# Nanobody swaps against a Micrococcaceae acetone carboxylase

A lone tryptophan sits in a loop at this binding site, between an acidic helix and a short strand. The target is acetone carboxylase from Micrococcaceae, possibly just one domain of it, and the binder is a nanobody. Every structure here, and every gain, loss or tie, comes from computation rather than measurement.

Target sequence: MNLLDMMGSEPAPTICSRKGCRAAATTQLLWNNPRIHTPERRKIWLACDDHVAWLEDYLQSRSLWKETVPMTNEEPA

Starting nanobody: QVQLVESGGGLVQAGGSLRLSCAASGFISSNAYIAWYRQAPGKEREWVAAIYLRYGSEKYADSVKGRFTISRDNAKNTVYLQMNSLKPEDTAVYYCYVSSHGPYWGQGTQVTVSA

Modelled complex:
């Protein structure tokens, strides 16, 4: 353990990505636009529980979605 | 394409239990997010519970934590919501949502909890 790990546990931008929402994010929406990204690239949007489906409507309907995962900084090791 | 059909709703007395089912027709990705939402008359739809299939992680709204359990039967391609210790405030239409290469919603199943 080091000091950067302790400081890195503070929530930086962990707020839901929906415009106007300030709820804590619980979910990462991993996506990729194959027109401009390599297949391995993963972009991330953040969602609170109430807005996962709302934010995914955009990604899923445009075939950008890759995975929906829990916040990694809360993952048990 | 995936179609979702919810079942298992009904009228139950407070303190009772119901098990909701969401039967999926079609492939659900192992990366999928599966959730239950509910909507009471005159209120906004609210999130209830979710499972992240790849991680096996389950999450619950504070209002249902300890009373509701989400689960999946891979062999039947079906997701469940076990609802115990039901309260009148749990009365709502319950919707199944699956995020797997397209947003999929069920048509909803009514749950009514009488005092």

Residues are numbered sequentially along each chain, not by an antibody scheme. Each round makes swaps in the working design, the best nanobody so far, and is judged against it.

## Round 1: N31D and Y52R

The binder's Asn31, in CDR1, rests against the target's Trp65 and Glu67. Its Tyr52, in CDR2, hydrogen-bonds to the target's Thr27 and lies along Val69 and Pro70.

The N31D/Y52R form is predicted to grip the target far less tightly. No reliable pose emerges. An aspartate beside a glutamate could be repelled, and arginine lacks tyrosine's ring, but either swap might be responsible.

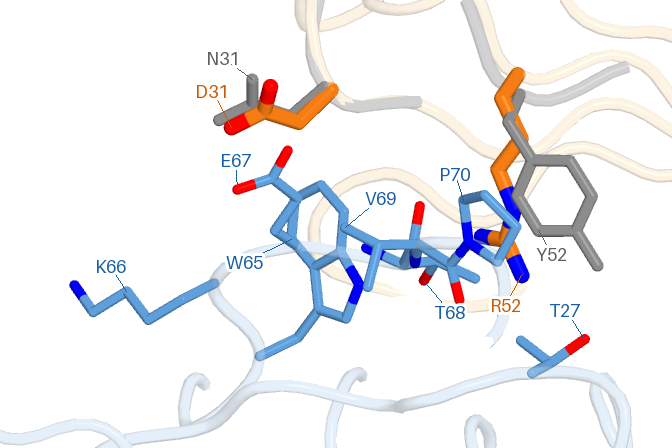
Y52R and N31D overlaid on the earlier pose near the target's Thr27 and Trp65 through Pro70, with old side chains gray, new ones orange and target residues blue. In every panel, a dashed line is a polar contact in that particular model; only those that persist from model to model count as bonds in the text.

## Round 2: Y33L and S57R

The binder's Tyr33, in CDR1, contacts the target's Val52 and Thr68, while Ser57, in CDR2, only grazes the target's Pro70.

These swaps make predicted binding much weaker. The complex again cannot be placed with confidence, so contacts offer no explanation.

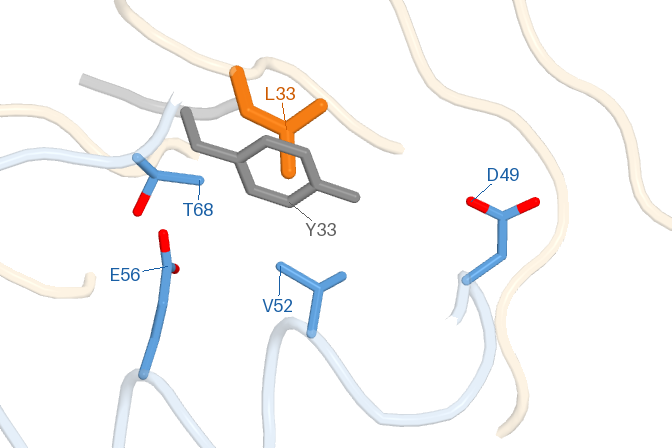
Y33L with the target's Asp49, Val52, Glu56 and Thr68.

## Round 3: Y97H and H101G

In CDR3, Tyr97 touches the target's Ala53 and hydrogen-bonds to Glu56. The binder's His101 leans on the target's Trp65 and bonds to Gln60 through its backbone.

This variant is expected to engage the target more strongly, and it becomes the working design. His97 sits against the target's Ala53 and Glu56 and hydrogen-bonds to Asp57, while Gly101 makes little contact. The binder's Asn31 gains a backbone-to-backbone bond with the target's Thr68. A smaller polar ring may suit the acidic helix, though the two swaps are not separated here.

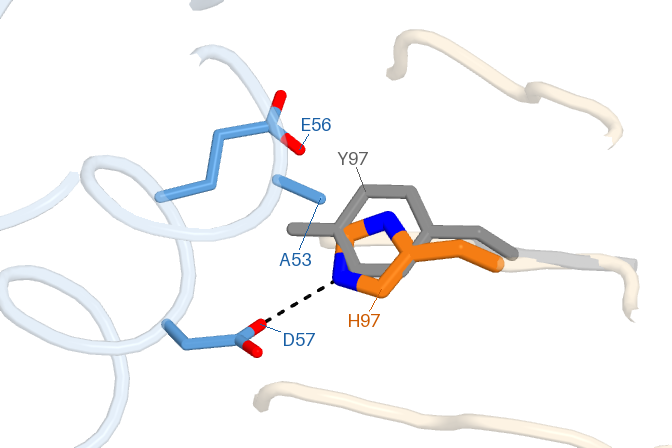
Y97H with the target's Ala53, Glu56 and Asp57.

## Round 4: S100D

Ser100, in CDR3, brushes the target's Gln60 and Trp65.

The S100D form is modelled to grip less tightly. Asp100 only skims Trp65, and two hydrogen bonds disappear, from the binder's Asn31 and Trp105 to the target's Thr68 and Asp57, respectively. The cost may therefore be indirect.

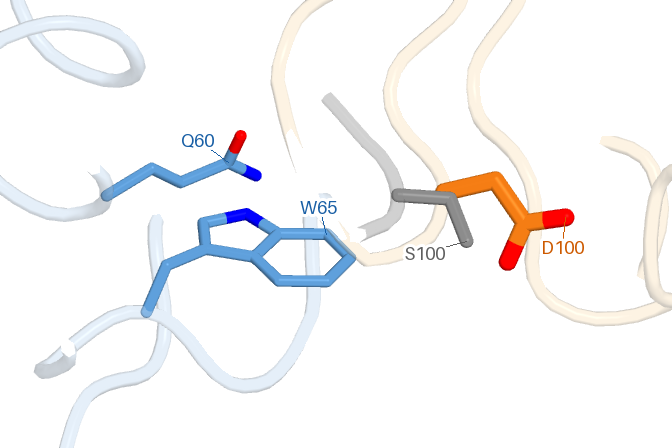
S100D with the target's Gln60 and Trp65.

## Round 5: N31D and Y55M

Besides its packing, the binder's Asn31 now bonds to the target's backbone at Lys66 and Thr68. Tyr55, in CDR2, covers the target's Val69 and Pro70.

The pair makes computed binding far weaker, with no trustworthy pose. Aspartate's side chain cannot donate a hydrogen bond as asparagine's does, a plausible problem, but N31D again has a partner that could be at fault.

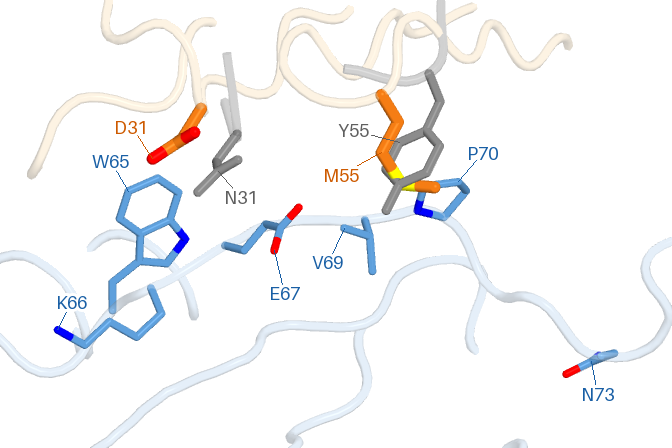
Y55M and N31D with the target's Trp65, Lys66, Glu67, Val69 and Pro70.

## Round 6: Y33R and Y104R

The binder's Tyr33 still meets the target's Val52 and Thr68. Tyr104, in CDR3, has no lasting contact.

The double arginine variant is predicted to engage more strongly, and both swaps carry forward. Arg33 keeps the old packing and adds salt bridges to the target's Asp49 and Glu56, while Arg104 reaches the target's Gln60. Positive charge on an acidic helix probably outweighs two lost CDR3 hydrogen bonds, although each arginine's share is unknown.

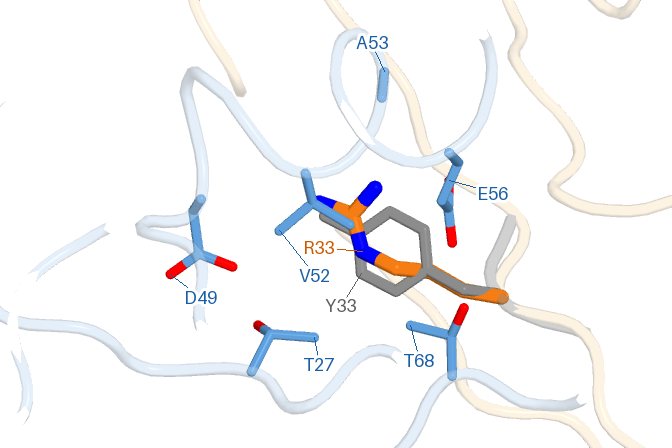
Y33R with the target's Asp49, Val52, Glu56 and Thr68.

## Round 7: Y52F and S99D

The binder's Tyr52 bonds to the target's Thr27 and spans Thr68 to Pro70. Ser99, in CDR3, nestles against the target's Glu56 and Trp65, with a backbone bond to Gln60.

This form is expected to grip far less tightly, and its pose is unresolved. Phenylalanine lacks the hydrogen-bonding hydroxyl, and Asp99 would put a negative charge beside Glu56. Either could hurt.

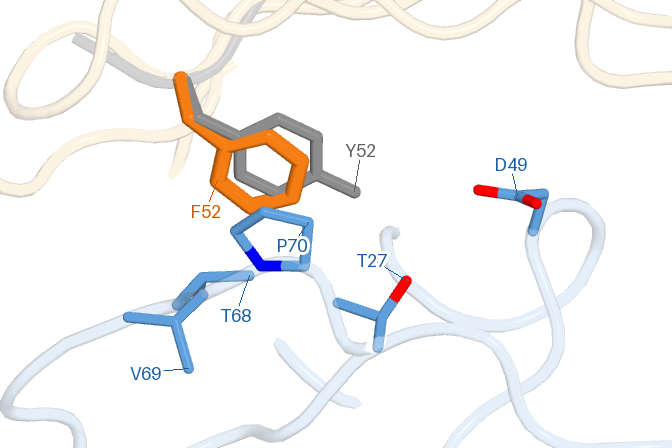
Y52F overlaid on the earlier pose, with the target's Thr27 and Thr68 through Pro70.

## Round 8: H97Y

The binder's His97 touches the target's Ala53 and hydrogen-bonds to Glu56 and Asp57. This swap restores the original tyrosine.

H97Y makes predicted binding much weaker. Tyr97 bonds to Glu56 but not Asp57, and the binder's Arg33 loses its bridge to the target's Asp49. This single swap shows that histidine matters in the current design, perhaps because its compact ring fits the helix without disturbing Arg33.

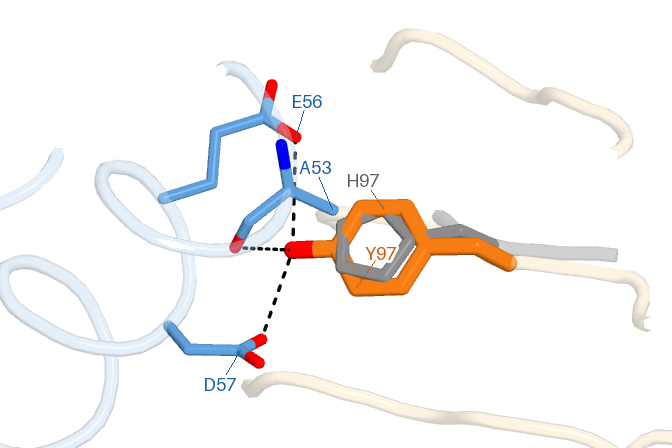
H97Y with the target's Ala53, Glu56 and Asp57.

## Round 9: Y55W

By now, the binder's Tyr55 has no consistent contact with the target.

The Y55W variant is computed to engage more strongly and becomes the working design. Trp55 hydrogen-bonds to the target's Glu67 and spreads over Val69, Pro70, Glu75 and Pro76. Its broad indole ring likely spans the strand and the tail beyond it while supplying a hydrogen-bond donor.

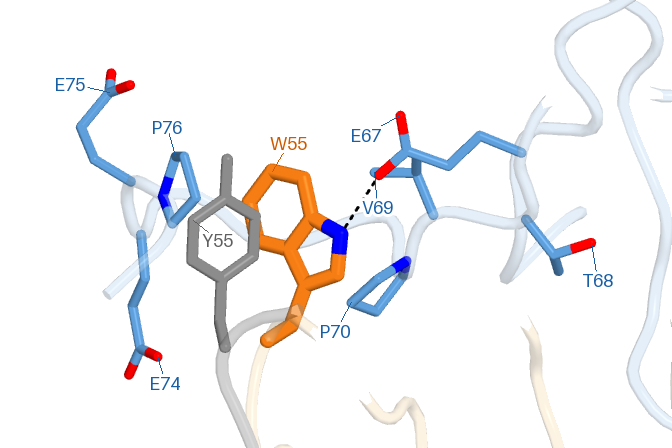
Y55W with the target's Glu67, Val69, Pro70, Glu75 and Pro76.

## Round 10: Y52P and H97M

The binder's Tyr52 bonds to the target's Thr27 and lines the strand, while its His97 bonds to the target's Asp57.

This form is predicted to grip far less tightly, and no dependable pose is found. Each swap removes a ring that both packs and hydrogen-bonds, so either loss could matter.

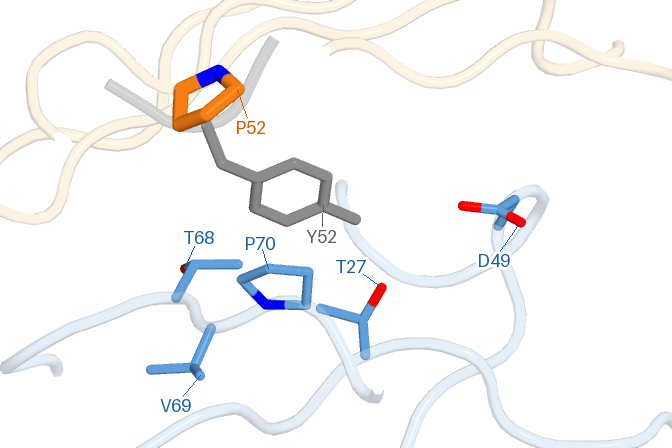
Y52P overlaid on the earlier pose, with the target's Thr27 and Thr68 through Pro70.

## Round 11: Y52R and S57D

The binder's Tyr52 lies across the target's Thr27 and Thr68 to Pro70, and its Ser57 hardly reaches Pro70.

The swaps make modelled binding much weaker. The pose shifts, with Arg52 bonding to the target's backbone at Thr72 and Glu74, and Asp57 of the binder touching the target's Pro76. These contacts with the tail apparently cannot replace those lost on the strand.

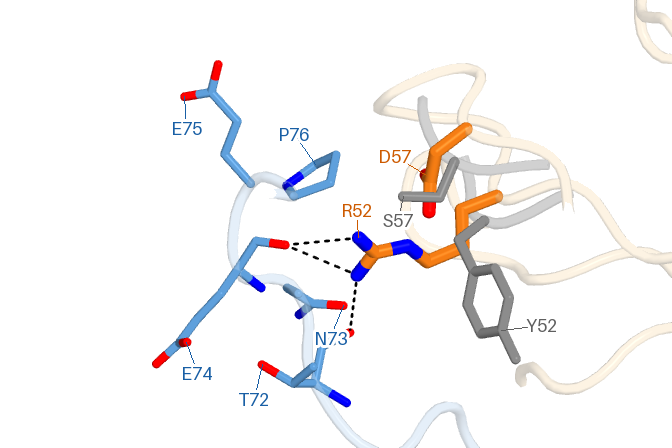
Y52R and S57D with the old binder overlaid on the new pose, near the target's Thr72 through Pro76.

## Round 12: Y52W and S99T

The binder's Tyr52 and Ser99 hydrogen-bond to the target's Thr27 and Gln60, respectively, and both also pack against the site.

The variant is expected to engage far less strongly. Trp52 preserves the packing and Thr99 touches the target's Glu56 and Thr68, but both hydrogen bonds vanish. Ring contact alone may be insufficient, or the branched threonine may displace CDR3.

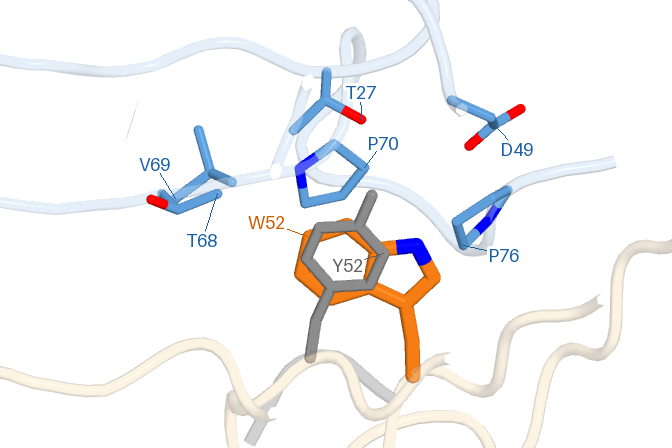
Y52W with the target's Thr27 and Thr68 through Pro70.

## Round 13: S29F and S100T

Ser29, in CDR1, and Ser100, in CDR3, both touch the target's Trp65.

This form is computed to grip far less tightly. Phe29 finds no stable contact, Thr100 makes only glancing ones, and the binder's Asn31 loses much of its hold. Added bulk may disrupt the fit around Trp65.

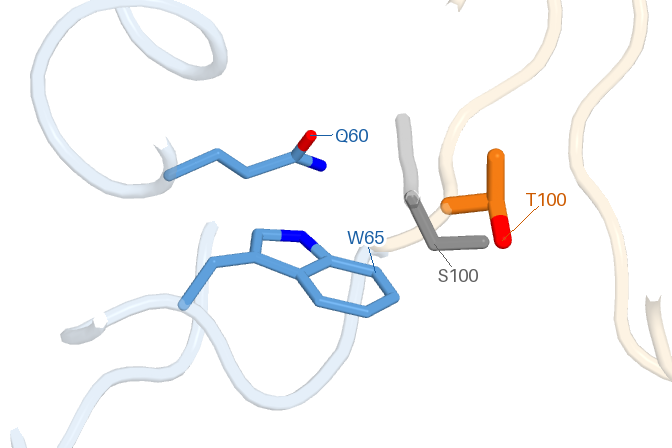
S100T with the target's Gln60 and Trp65.

## Round 14: S100D

This swap returns in a newer background, where the binder's Ser100 rests on the target's Trp65.

S100D leaves predicted binding about the same and is not kept. Asp100 retains the contact, though the binder's Ser29 loses its own with Trp65. The contrast with round 4 suggests that the effect depends on the surrounding design.

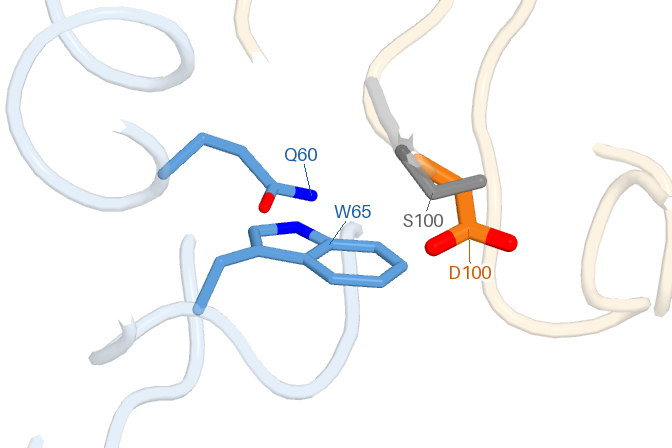
S100D with the target's Gln60 and Trp65.

## Round 15: S57P and S99H

The binder's Ser57 skims the target's Pro70, and its Ser99 contacts the target's Glu56, Gln60 and Trp65.

The variant is modelled to engage far less strongly. It adopts a different pose, with Pro57 out of steady contact and His99 against the target's Val52, Ala53 and Glu56. Histidine may be too large here, or proline may distort CDR2.

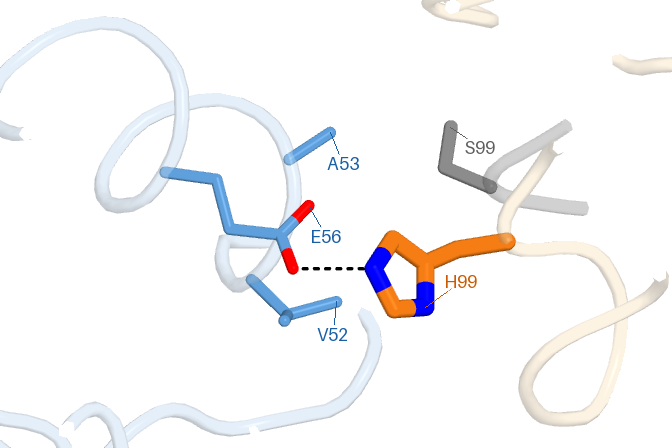
S99H with the old binder overlaid on the new pose, near the target's Val52, Ala53 and Glu56.

## Round 16: R54D

Arg54, in CDR2, forms a salt bridge with the target's Glu67.

The R54D form is predicted to grip far less tightly. Asp54 holds no contact, and the binder's Arg33 also loses its bridge to the target's Glu56. Reversing the charge probably turns attraction into repulsion and unsettles the wider interface.

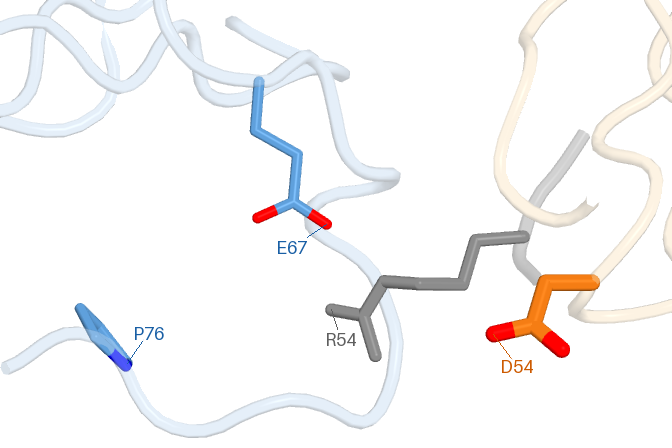
R54D with the target's Glu67 and Pro76.

## Round 17: K59H and H97N

Lys59, in CDR2, bonds to the target's Thr26 backbone. The binder's His97 contacts the target's Ala53, Glu56 and Asp57.

The pair makes expected binding much weaker. His59 just grazes the target's Pro70, and Asn97 scarcely meets the helix. Both replacements may be too short to keep the old bonds.

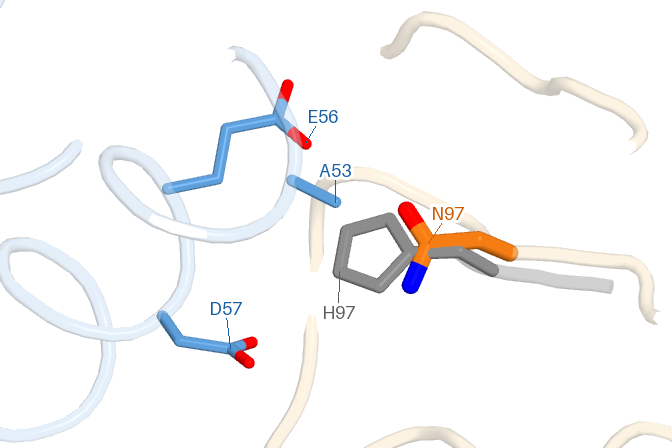
H97N with the target's Ala53, Glu56 and Asp57.

## Round 18: S57V

The binder's Ser57 makes only faint contact with the target's Pro70.

The S57V variant is computed to engage about as strongly as the working design, which stays. Val57 packs against Pro70, but the binder's Arg33 loses its bridge to the target's Asp49. The changes may offset each other.

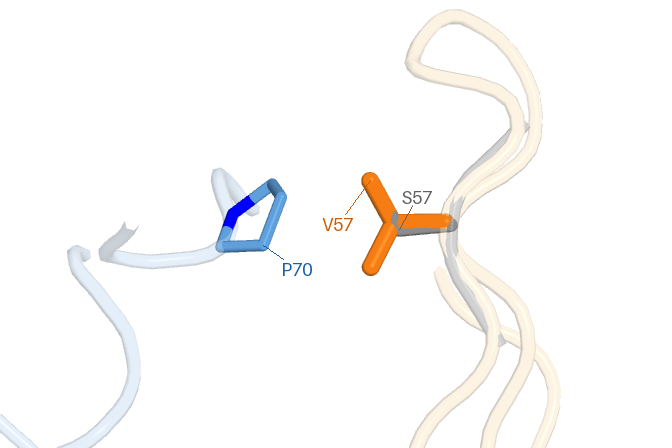
S57V with the target's Pro70.

## Round 19: S57Y

The same serine, at the edge of the target's Pro70, now becomes tyrosine.

The S57Y form is predicted to grip about as tightly and is not adopted. Tyr57 reaches the target's Pro70 and Thr72, while the bridge to the target's Asp49 passes from the binder's Arg33 to Lys59. Extra contact at this rim seems to add little.

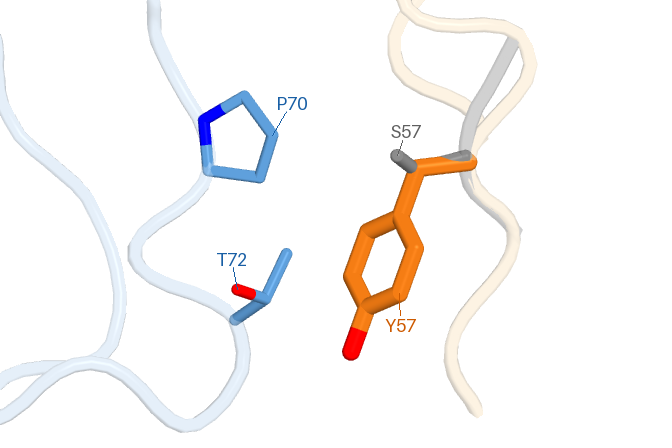
S57Y with the target's Pro70 and Thr72.

## The final design

The best design is the one from round 9, carrying Y33R, Y55W, Y97H, H101G and Y104R. It is predicted to bind far better than the starting nanobody, with a confidently modelled interface.

Final nanobody: QVQLVESGGGLVQAGGSLRLSCAASGFISSNARIAWYRQAPGKEREWVAAIYLRWGSEKYADSVKGRFTISRDNAKNTVYLQMNSLKPEDTAVYYCHVSSGGPRWGQGTQVTVSA

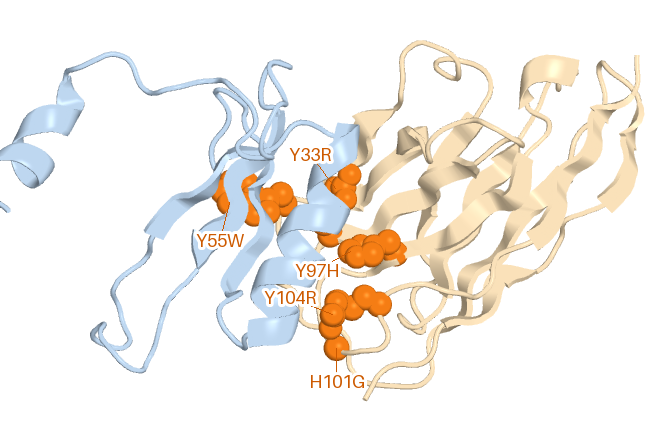
The final complex, with the target pale blue, the binder pale orange and side chains that differ from the start as orange spheres.

## What this target wants

Against the target's acidic helix, the predictions favor positive and hydrogen-bonding side chains. The binder's Arg33 pairs with the target's Asp49 and Glu56, and its His97 and Arg104 both meet Asp57. The framework residues Tyr37, Trp47 and Trp105 also contact this helix, though none was varied.

Along the target's strand, the predictions favor tryptophan at binder position 55 and arginine at 54, both reaching the target's Glu67. Single swaps support these two and His97 most directly. Tyr52 and Asn31 look worth keeping for their packing and hydrogen bonds, as do small side chains at binder positions 29, 99 and 100 around the target's Trp65, but that evidence comes largely from paired swaps.

The predictions argue against tyrosine at binder position 97 and against new acidic residues, especially at 54, since no added aspartate improved modelled binding. Position 57 tolerates valine or tyrosine without a predicted gain.